Q: The target is a DUF551 domain-containing protein from the Terrabacteria group.

Target sequence: MERAIDGELLELEIANIANKLAKSDAQKALMGRVMYCVEHMPTLPPPNEPLTWNELGNMVEKPVYIVELEDGESCWVLVHTVDDIKALFVSAFDQYDCGNRELYGQTWLAYRRPPEVSP

Starting minibinder: RRRSEEFSPREAAREFLRIALDAAAQRGASDDERAGIFAAARRFLREAAASDEPYEFILRSPSGEELLALIETSPGRFRIEPSPRFLQ

In silico complex, binder last:
Amino acid sequence: MERAIDGELLELEIANIANKLAKSDAQKALMGRVMYCVEHMPTLPPPNEPLTWNELGNMVEKPVYIVELEDGESCWVLVHTVDDIKALFVSAFDQYDCGNRELYGQTWLAYRRPPEVSP
Amino acid sequence: RRRSEEFSPREAAREFLRIALDAAAQRGASDDERAGIFAAARRFLREAAASDEPYEFILRSPSGEELLALIETSPGRFRIEPSPRFLQ
């Protein structure tokens, strides 16, 4: 199980340690390397729930991960357009495909990233 | 009978997207960064068809760090080489 920490507080505490205790050039260089690692640590992504239809409409020109619930096929596609009836997607091969809103949640779902547990 | 390491251009683009976007999502990459990765796959497909020489495509981060390479091993056949950091 992952444990979340407050990254801004961590950076502040490390900066305090460096300011108070790093006296030699070698100690200062070490603390700089530590700060670099913390600053470049990736943030945890938000929870990966299926997108709502409204959220899918906010993803135009952005990739989403489509899961076909009946056969388990899944892939990354680019959202092309979304309206009240359907969504159009385009593959990397410039091939278009369509997802019907009435079947959304029944035969297919879209995620920001692959789900960790099969739906 | 091993075919998992060599791909056609379309298969390579699909596998490139799977590897690159899955890893970017695990890193918490922005929607815009992920869109750039998708665009890179489209660019790969356009460029791969143009050369009689062994072709190599390298995905880089915005800072220039190499993340993933597609390397033509024979005409129309590609191998994918992810960076070790990309897999973490």

A: All structures and binding effects here are a model's predictions, presumably reasonable, and none is a measurement.

Q: Is A41Y+R42K predicted to make the binder–target association less stable?

A: Yes, predicted association is less stable, with no reliable pose. In the starting binder's second helix, A41 grazes target A92, while R42 rests on A92 and forms a salt bridge with target D94. Tyrosine may be too bulky, or lysine may keep the charge but miss arginine's geometry.

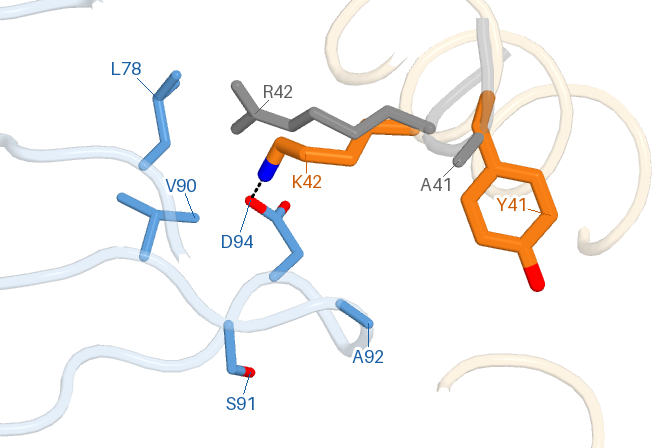
A41Y+R42K near target A92 and D94, with old side chains gray, new ones orange and target residues blue. Each close-up shows one of several predicted models, with close polar atoms joined by dashes; the text follows the consensus of the predictions, so the two can differ.

Q: After D22E+R34K+F38L, is the binder expected to bind more or less avidly?

A: Less avidly, it seems, and the model cannot place it convincingly. Binder D22, in the first helix, hydrogen-bonds to target W76, and R34, in the second, lies against target P63. Nearby binder F38 covers target W76, V77, L78, S91 and A92. Shrinking that ring to leucine is a plausible cause, though not an isolated one.

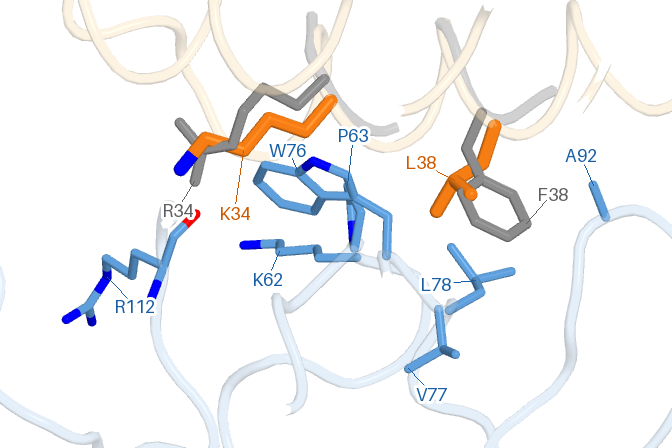
F38L and R34K, laid onto the earlier pose, near target P63, W76 and L78.

Q: Predict the consequence of D31K+L45V for target engagement.

A: Probably weaker engagement, with no dependable pose. At opposite ends of the binder's second helix, D31 pairs with target K62 and L45 touches target A92 and F93. Lysine would turn an attraction into a repulsion, and valine has less reach, so either could contribute.

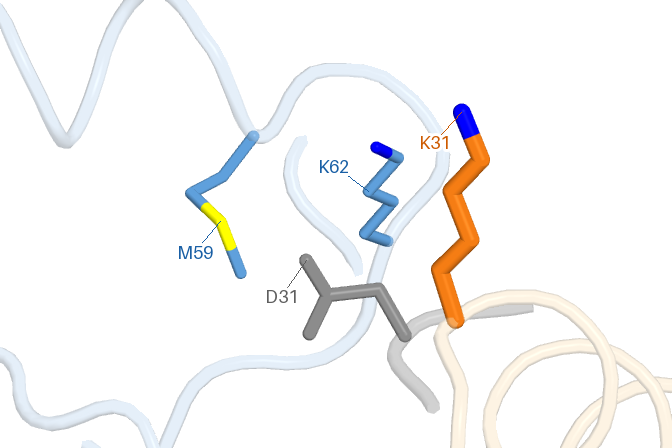
D31K, laid onto the earlier pose, near target M59 and K62.

Q: Could A25E+R34F boost predicted avidity?

A: No, it likely reduces binding, and the binder's placement becomes uncertain. Binder A25, in the first helix, touches target R113, and binder R34 touches target P63. Glutamate near arginine and a ring near proline both sound reasonable, so the old contacts do not explain this.

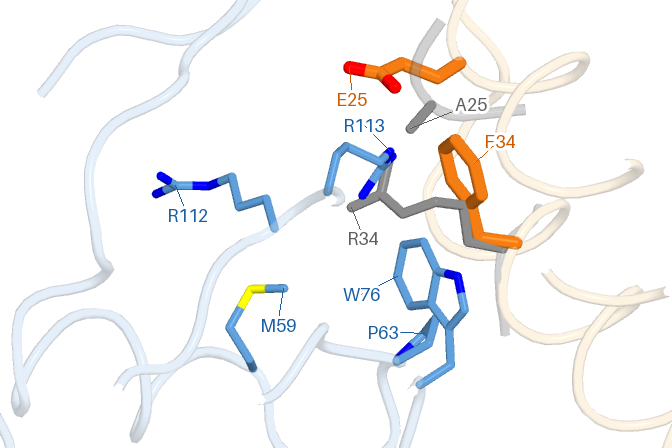
A25E+R34F near target P63, R112 and R113.

Q: Can the L21D+A25M+L45Y variant out-bind the running best in the model?

A: No, it is predicted to roughly tie, so the starting design stays. In the binder's first helix, D21 keeps leucine's contact with target W76 but loses P63, while M25 still touches target R113. Binder Y45 keeps target F93 but loses A92. Binder R34 gains a hydrogen bond to the backbone of target R112, perhaps offsetting losses that include binder D31's salt bridge.

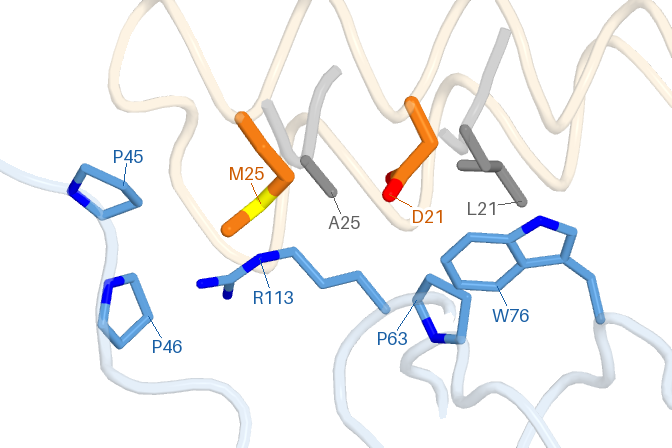
L21D and A25M near target P63, W76 and R113.

Q: Does R10K+R27L+R42T make the modelled association less stable?

A: Yes, it is predicted to be less stable, and no clear pose emerges. In the binder's first helix, R10 lies on target F93 and hydrogen-bonds to Q95, while R27 has no lasting contact. Threonine at binder position 42 cannot form the salt bridge to target D94, one of several possible causes.

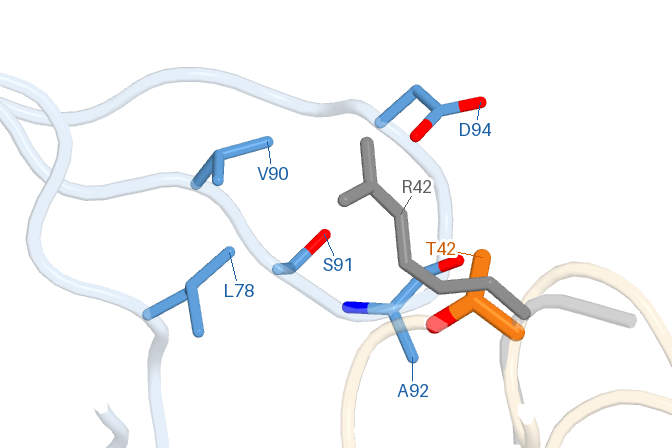
R42T, laid onto the earlier pose, near target A92 and D94.

Q: After L45V+S51A, is predicted binding more or less avid?

A: Far more avid, it seems, and this becomes the running best. Binder V45 keeps target F93 and gives up A92, while binder position 51, in a loop, stays off the interface. The contacts do not explain so large a gain, and neither substitution can take sole credit. Valine is evidently acceptable, which points to D31K in the earlier pairing.

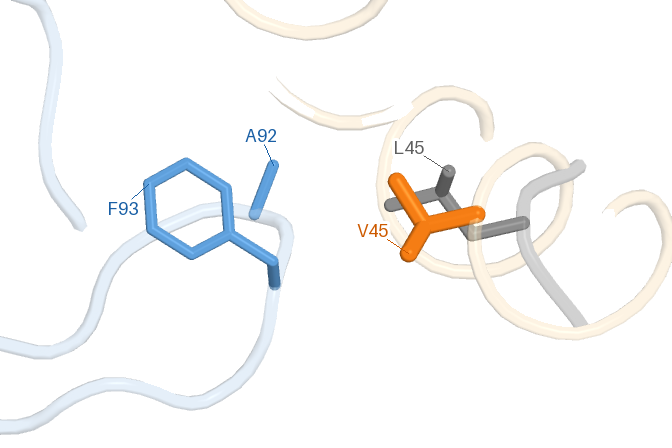
L45V beside target A92 and F93.

Q: What does the model predict for engagement with R14K+L21V?

A: Probably much weaker engagement, without a trustworthy pose. In the binder's first helix, R14 only brushes target C75 and F93, while L21 rests on target W76. Valine's branching may suit that spot or the helix poorly. Size alone is an unlikely explanation, since a variant with aspartate there tied.

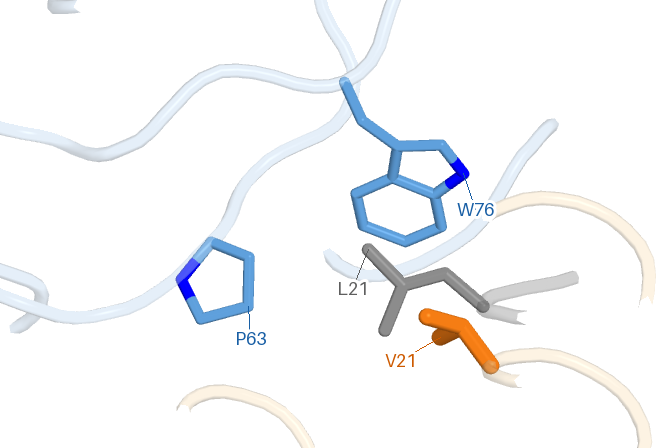
L21V near target P63 and W76.

Q: Could R18K+A35N boost avidity in the model?

A: No, binding likely stays level, and neither is kept. Binder position 18, in the first helix, skims target W76 with either side chain. In the second helix, N35 hydrogen-bonds to the backbone of target E61, which alanine only grazed, but binder R34 loses target P63. These changes may cancel.

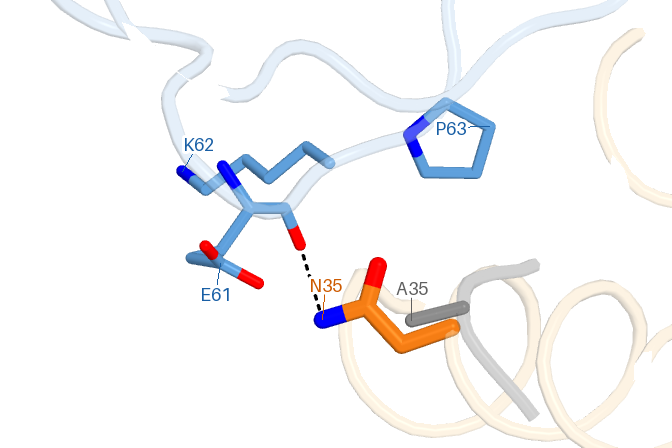
A35N near target E61, K62 and P63.

Q: Is the D31S+R34F variant predicted to out-bind the running best?

A: Yes, it is predicted to bind better, and it takes over. Binder S31 trades the salt bridge with target K62 for a hydrogen bond to E61, and binder F34 puts a ring against target P63, a good nonpolar match. The pose shifts: binder A13 reaches target F93, and binder R14 and R42 bond to the backbone of target S74 and S91, respectively. Binder A25 loses target R113, and binder F38 loses target S91 and A92. R34F fared worse alongside A25E, so context seems to matter.

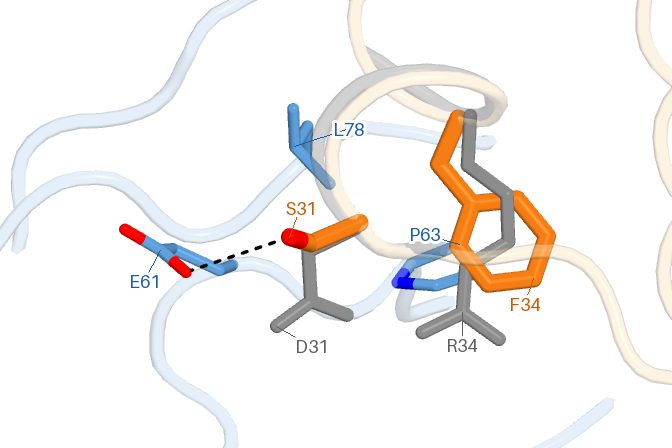
D31S+R34F near target E61 and P63, with the old binder laid onto the new pose.

Q: Is association expected to be less stable with L17E+R18S+R42N?

A: Yes, far less stable in the prediction, with no credible pose. In the binder's first helix, L17 sits on target W76 and R18 hardly reaches it. Binder R42 now forms salt bridges with target D94 and D97. Putting a charge against the tryptophan and removing the arginine could both be costly.

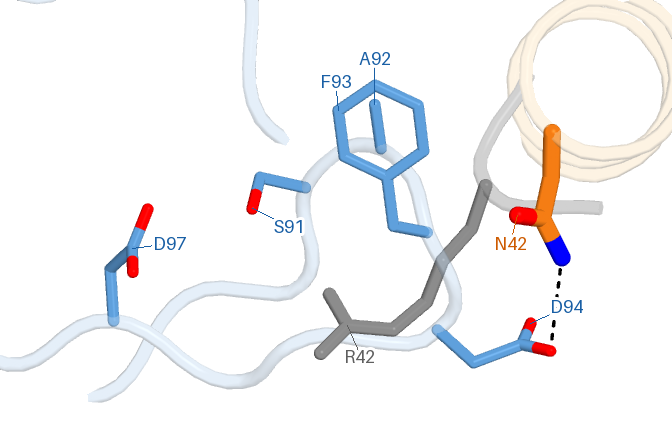
R42N near target S91, A92, D94 and D97.

Q: After R3S+R14K+Q26R, should we expect the binder to bind more or less avidly?

A: More avidly, it seems, and all three carry forward. Binder K14 keeps the backbone bond to target S74, adds a salt bridge with E73 and lays its chain on F93. Binder positions 3 and 26 make no lasting contact. Binder F38, A41 and R42 gain packing on target S91, A92 and Q95, respectively, although R42 loses both salt bridges and binder R10 its bond to Q95. K14 is the likeliest contributor, which casts suspicion on L21V in their earlier pairing.

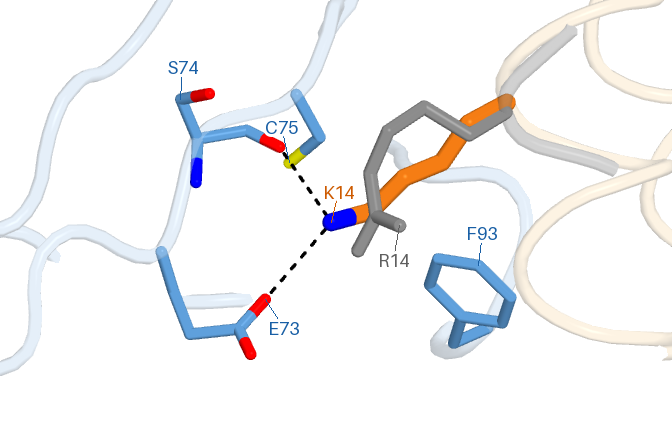
R14K near target E73, S74 and F93.

Q: Predict how A49R+S83D affects engagement.

A: Probably much weaker engagement. Binder position 49, in the second helix, and position 83, in a loop, have no stable target contact before or after. Binder A41 loses target A92 and binder R42 loses target Q95, which hardly explains the size of the drop. An effect on the binder's own fold is possible.

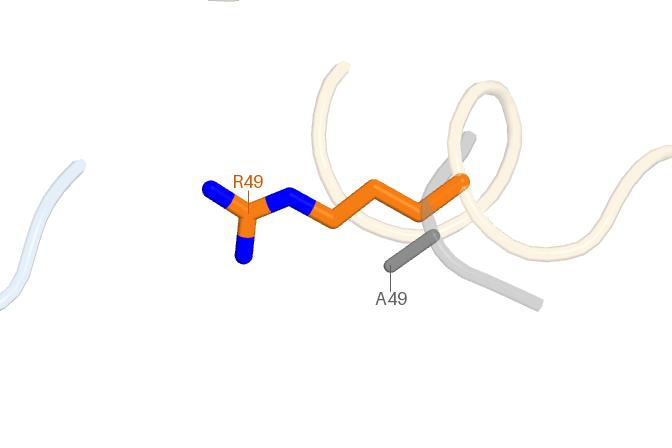
A49R, with no target residue close enough to draw.

Q: Could L17R+A35G raise the computed avidity?

A: No, it likely reduces binding sharply, leaving the pose unresolved. Binder L17 rests on target W76, and binder A35 just reaches target L78. Arginine brings charge and length to a nonpolar contact, while glycine may loosen the second helix.

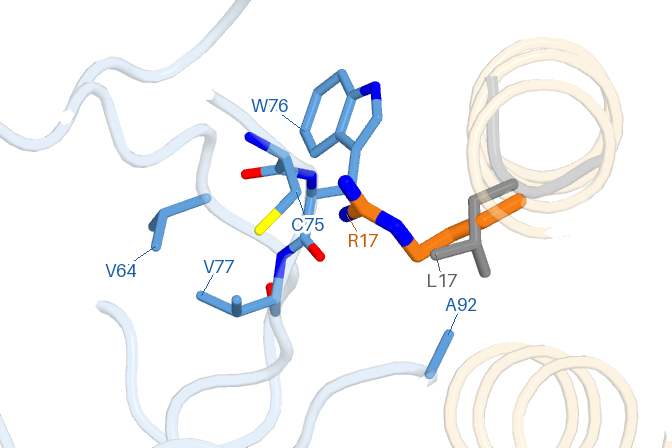
L17R, laid onto the earlier pose, near target C75, W76 and V77.

Q: Can the A25I+T73V variant out-bind the running best, as modelled?

A: No, it is expected to tie and is not kept. Binder I25 reaches target P63 and W76, where alanine had no persistent contact. Binder position 73, on a strand, stays away from the target. Extra nonpolar contact here appears to be tolerated without helping.

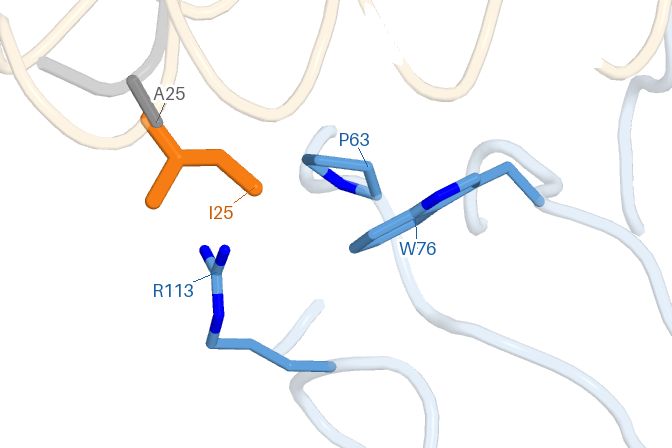
A25I near target P63, W76 and R113.

Q: Does L17Y+S31K+F34L make the predicted association less stable?

A: Yes, predicted stability falls steeply, and the model finds no convincing placement. The substitutions disturb binder L17 on target W76, binder S31's bond to target E61 and binder F34 on target P63. Tyrosine may crowd the tryptophan, lysine may be repelled by target K62, and leucine lacks the ring's flat face. Their effects cannot be separated.

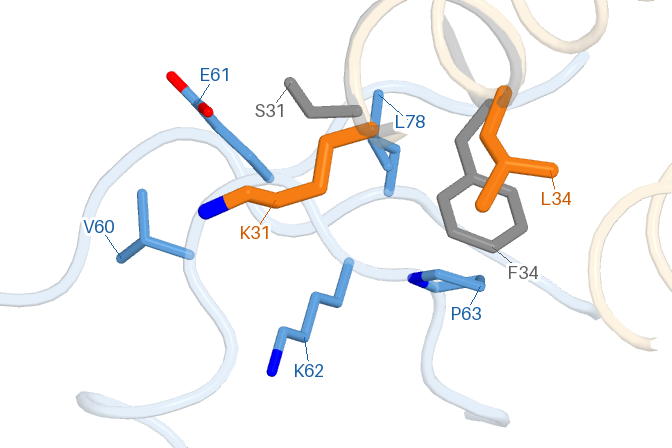
S31K and F34L, laid onto the earlier pose, near target E61, K62 and P63.

Q: After D32E+P62A, is modelled binding more or less avid?

A: Apparently neither; predicted binding looks unchanged, and the running best stays. Binder position 32, in the second helix, and position 62, in a loop, hold no target contact in either form, which fits the outcome.

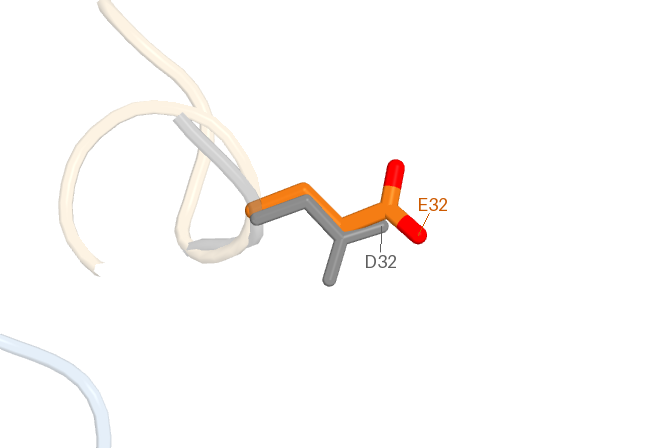
D32E, with no target residue near enough to show.

Q: What is the predicted consequence of R10K+A50E for engagement?

A: Probably no change, so neither is kept. Binder K10 preserves arginine's current salt bridge with target E73 and its packing on F93, while binder position 50 stays off the interface. Binder R42 regains its salt bridges to target D94 and D97, but the packing gained around target S91, A92 and Q95 disappears. The two arrangements seem comparable.

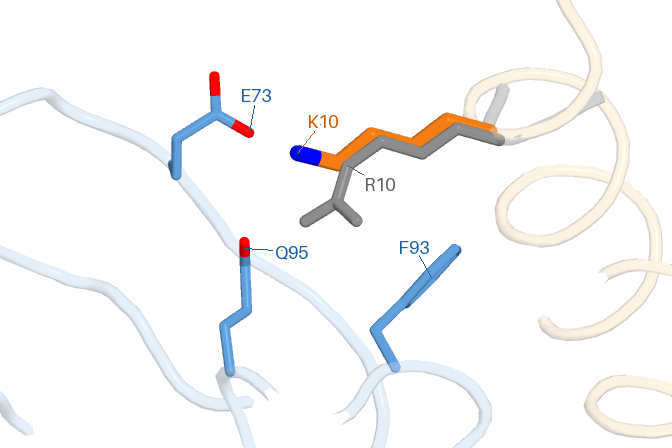
R10K near target E73, F93 and Q95.

Q: Which design comes out best overall?

A: The one carrying R3S+R14K+Q26R+D31S+R34F+L45V+S51A. It is predicted to bind far better than the start, with a confidently modelled interface.

Final sequence: RRSSEEFSPREAAKEFLRIALDAAARRGASSDEFAGIFAAARRFVREAAAADEPYEFILRSPSGEELLALIETSPGRFRIEPSPRFLQ

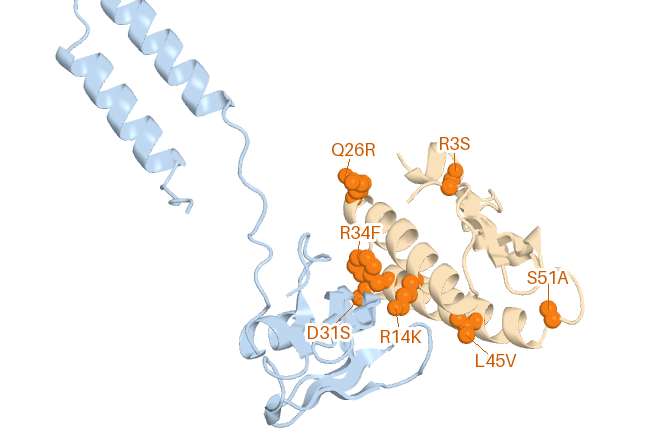
The final complex, with the target pale blue, the binder pale orange and side chains that differ from the start as orange spheres.

Q: What does this target want from a binder?

A: The predictions favor two helices covering two nonpolar patches. At the first, binder L17, L21, F34 and F38 cover target P63 and W76, with F38 extending to V77, L78 and S91. Leucine at 17 and aromatic rings at 34 and 38 look preferable. At the second, binder A13, A41 and V45 put small nonpolar side chains against target A92 and F93.

Around the edges, the predictions favor lysine at binder position 14 and either lysine or arginine at 10, both pairing with target E73 and lying on F93. Serine at 31 suits target E61, and arginine at 42 can either pack or form salt bridges along the target's loop.

They disfavor variants with charged or bulky replacements at binder position 17, valine at 21, lysine at 31, leucine at 34 or 38, any tested replacement of R42, or the distant pair A49R+S83D. All of these come in combinations, so blame on any single substitution remains an inference.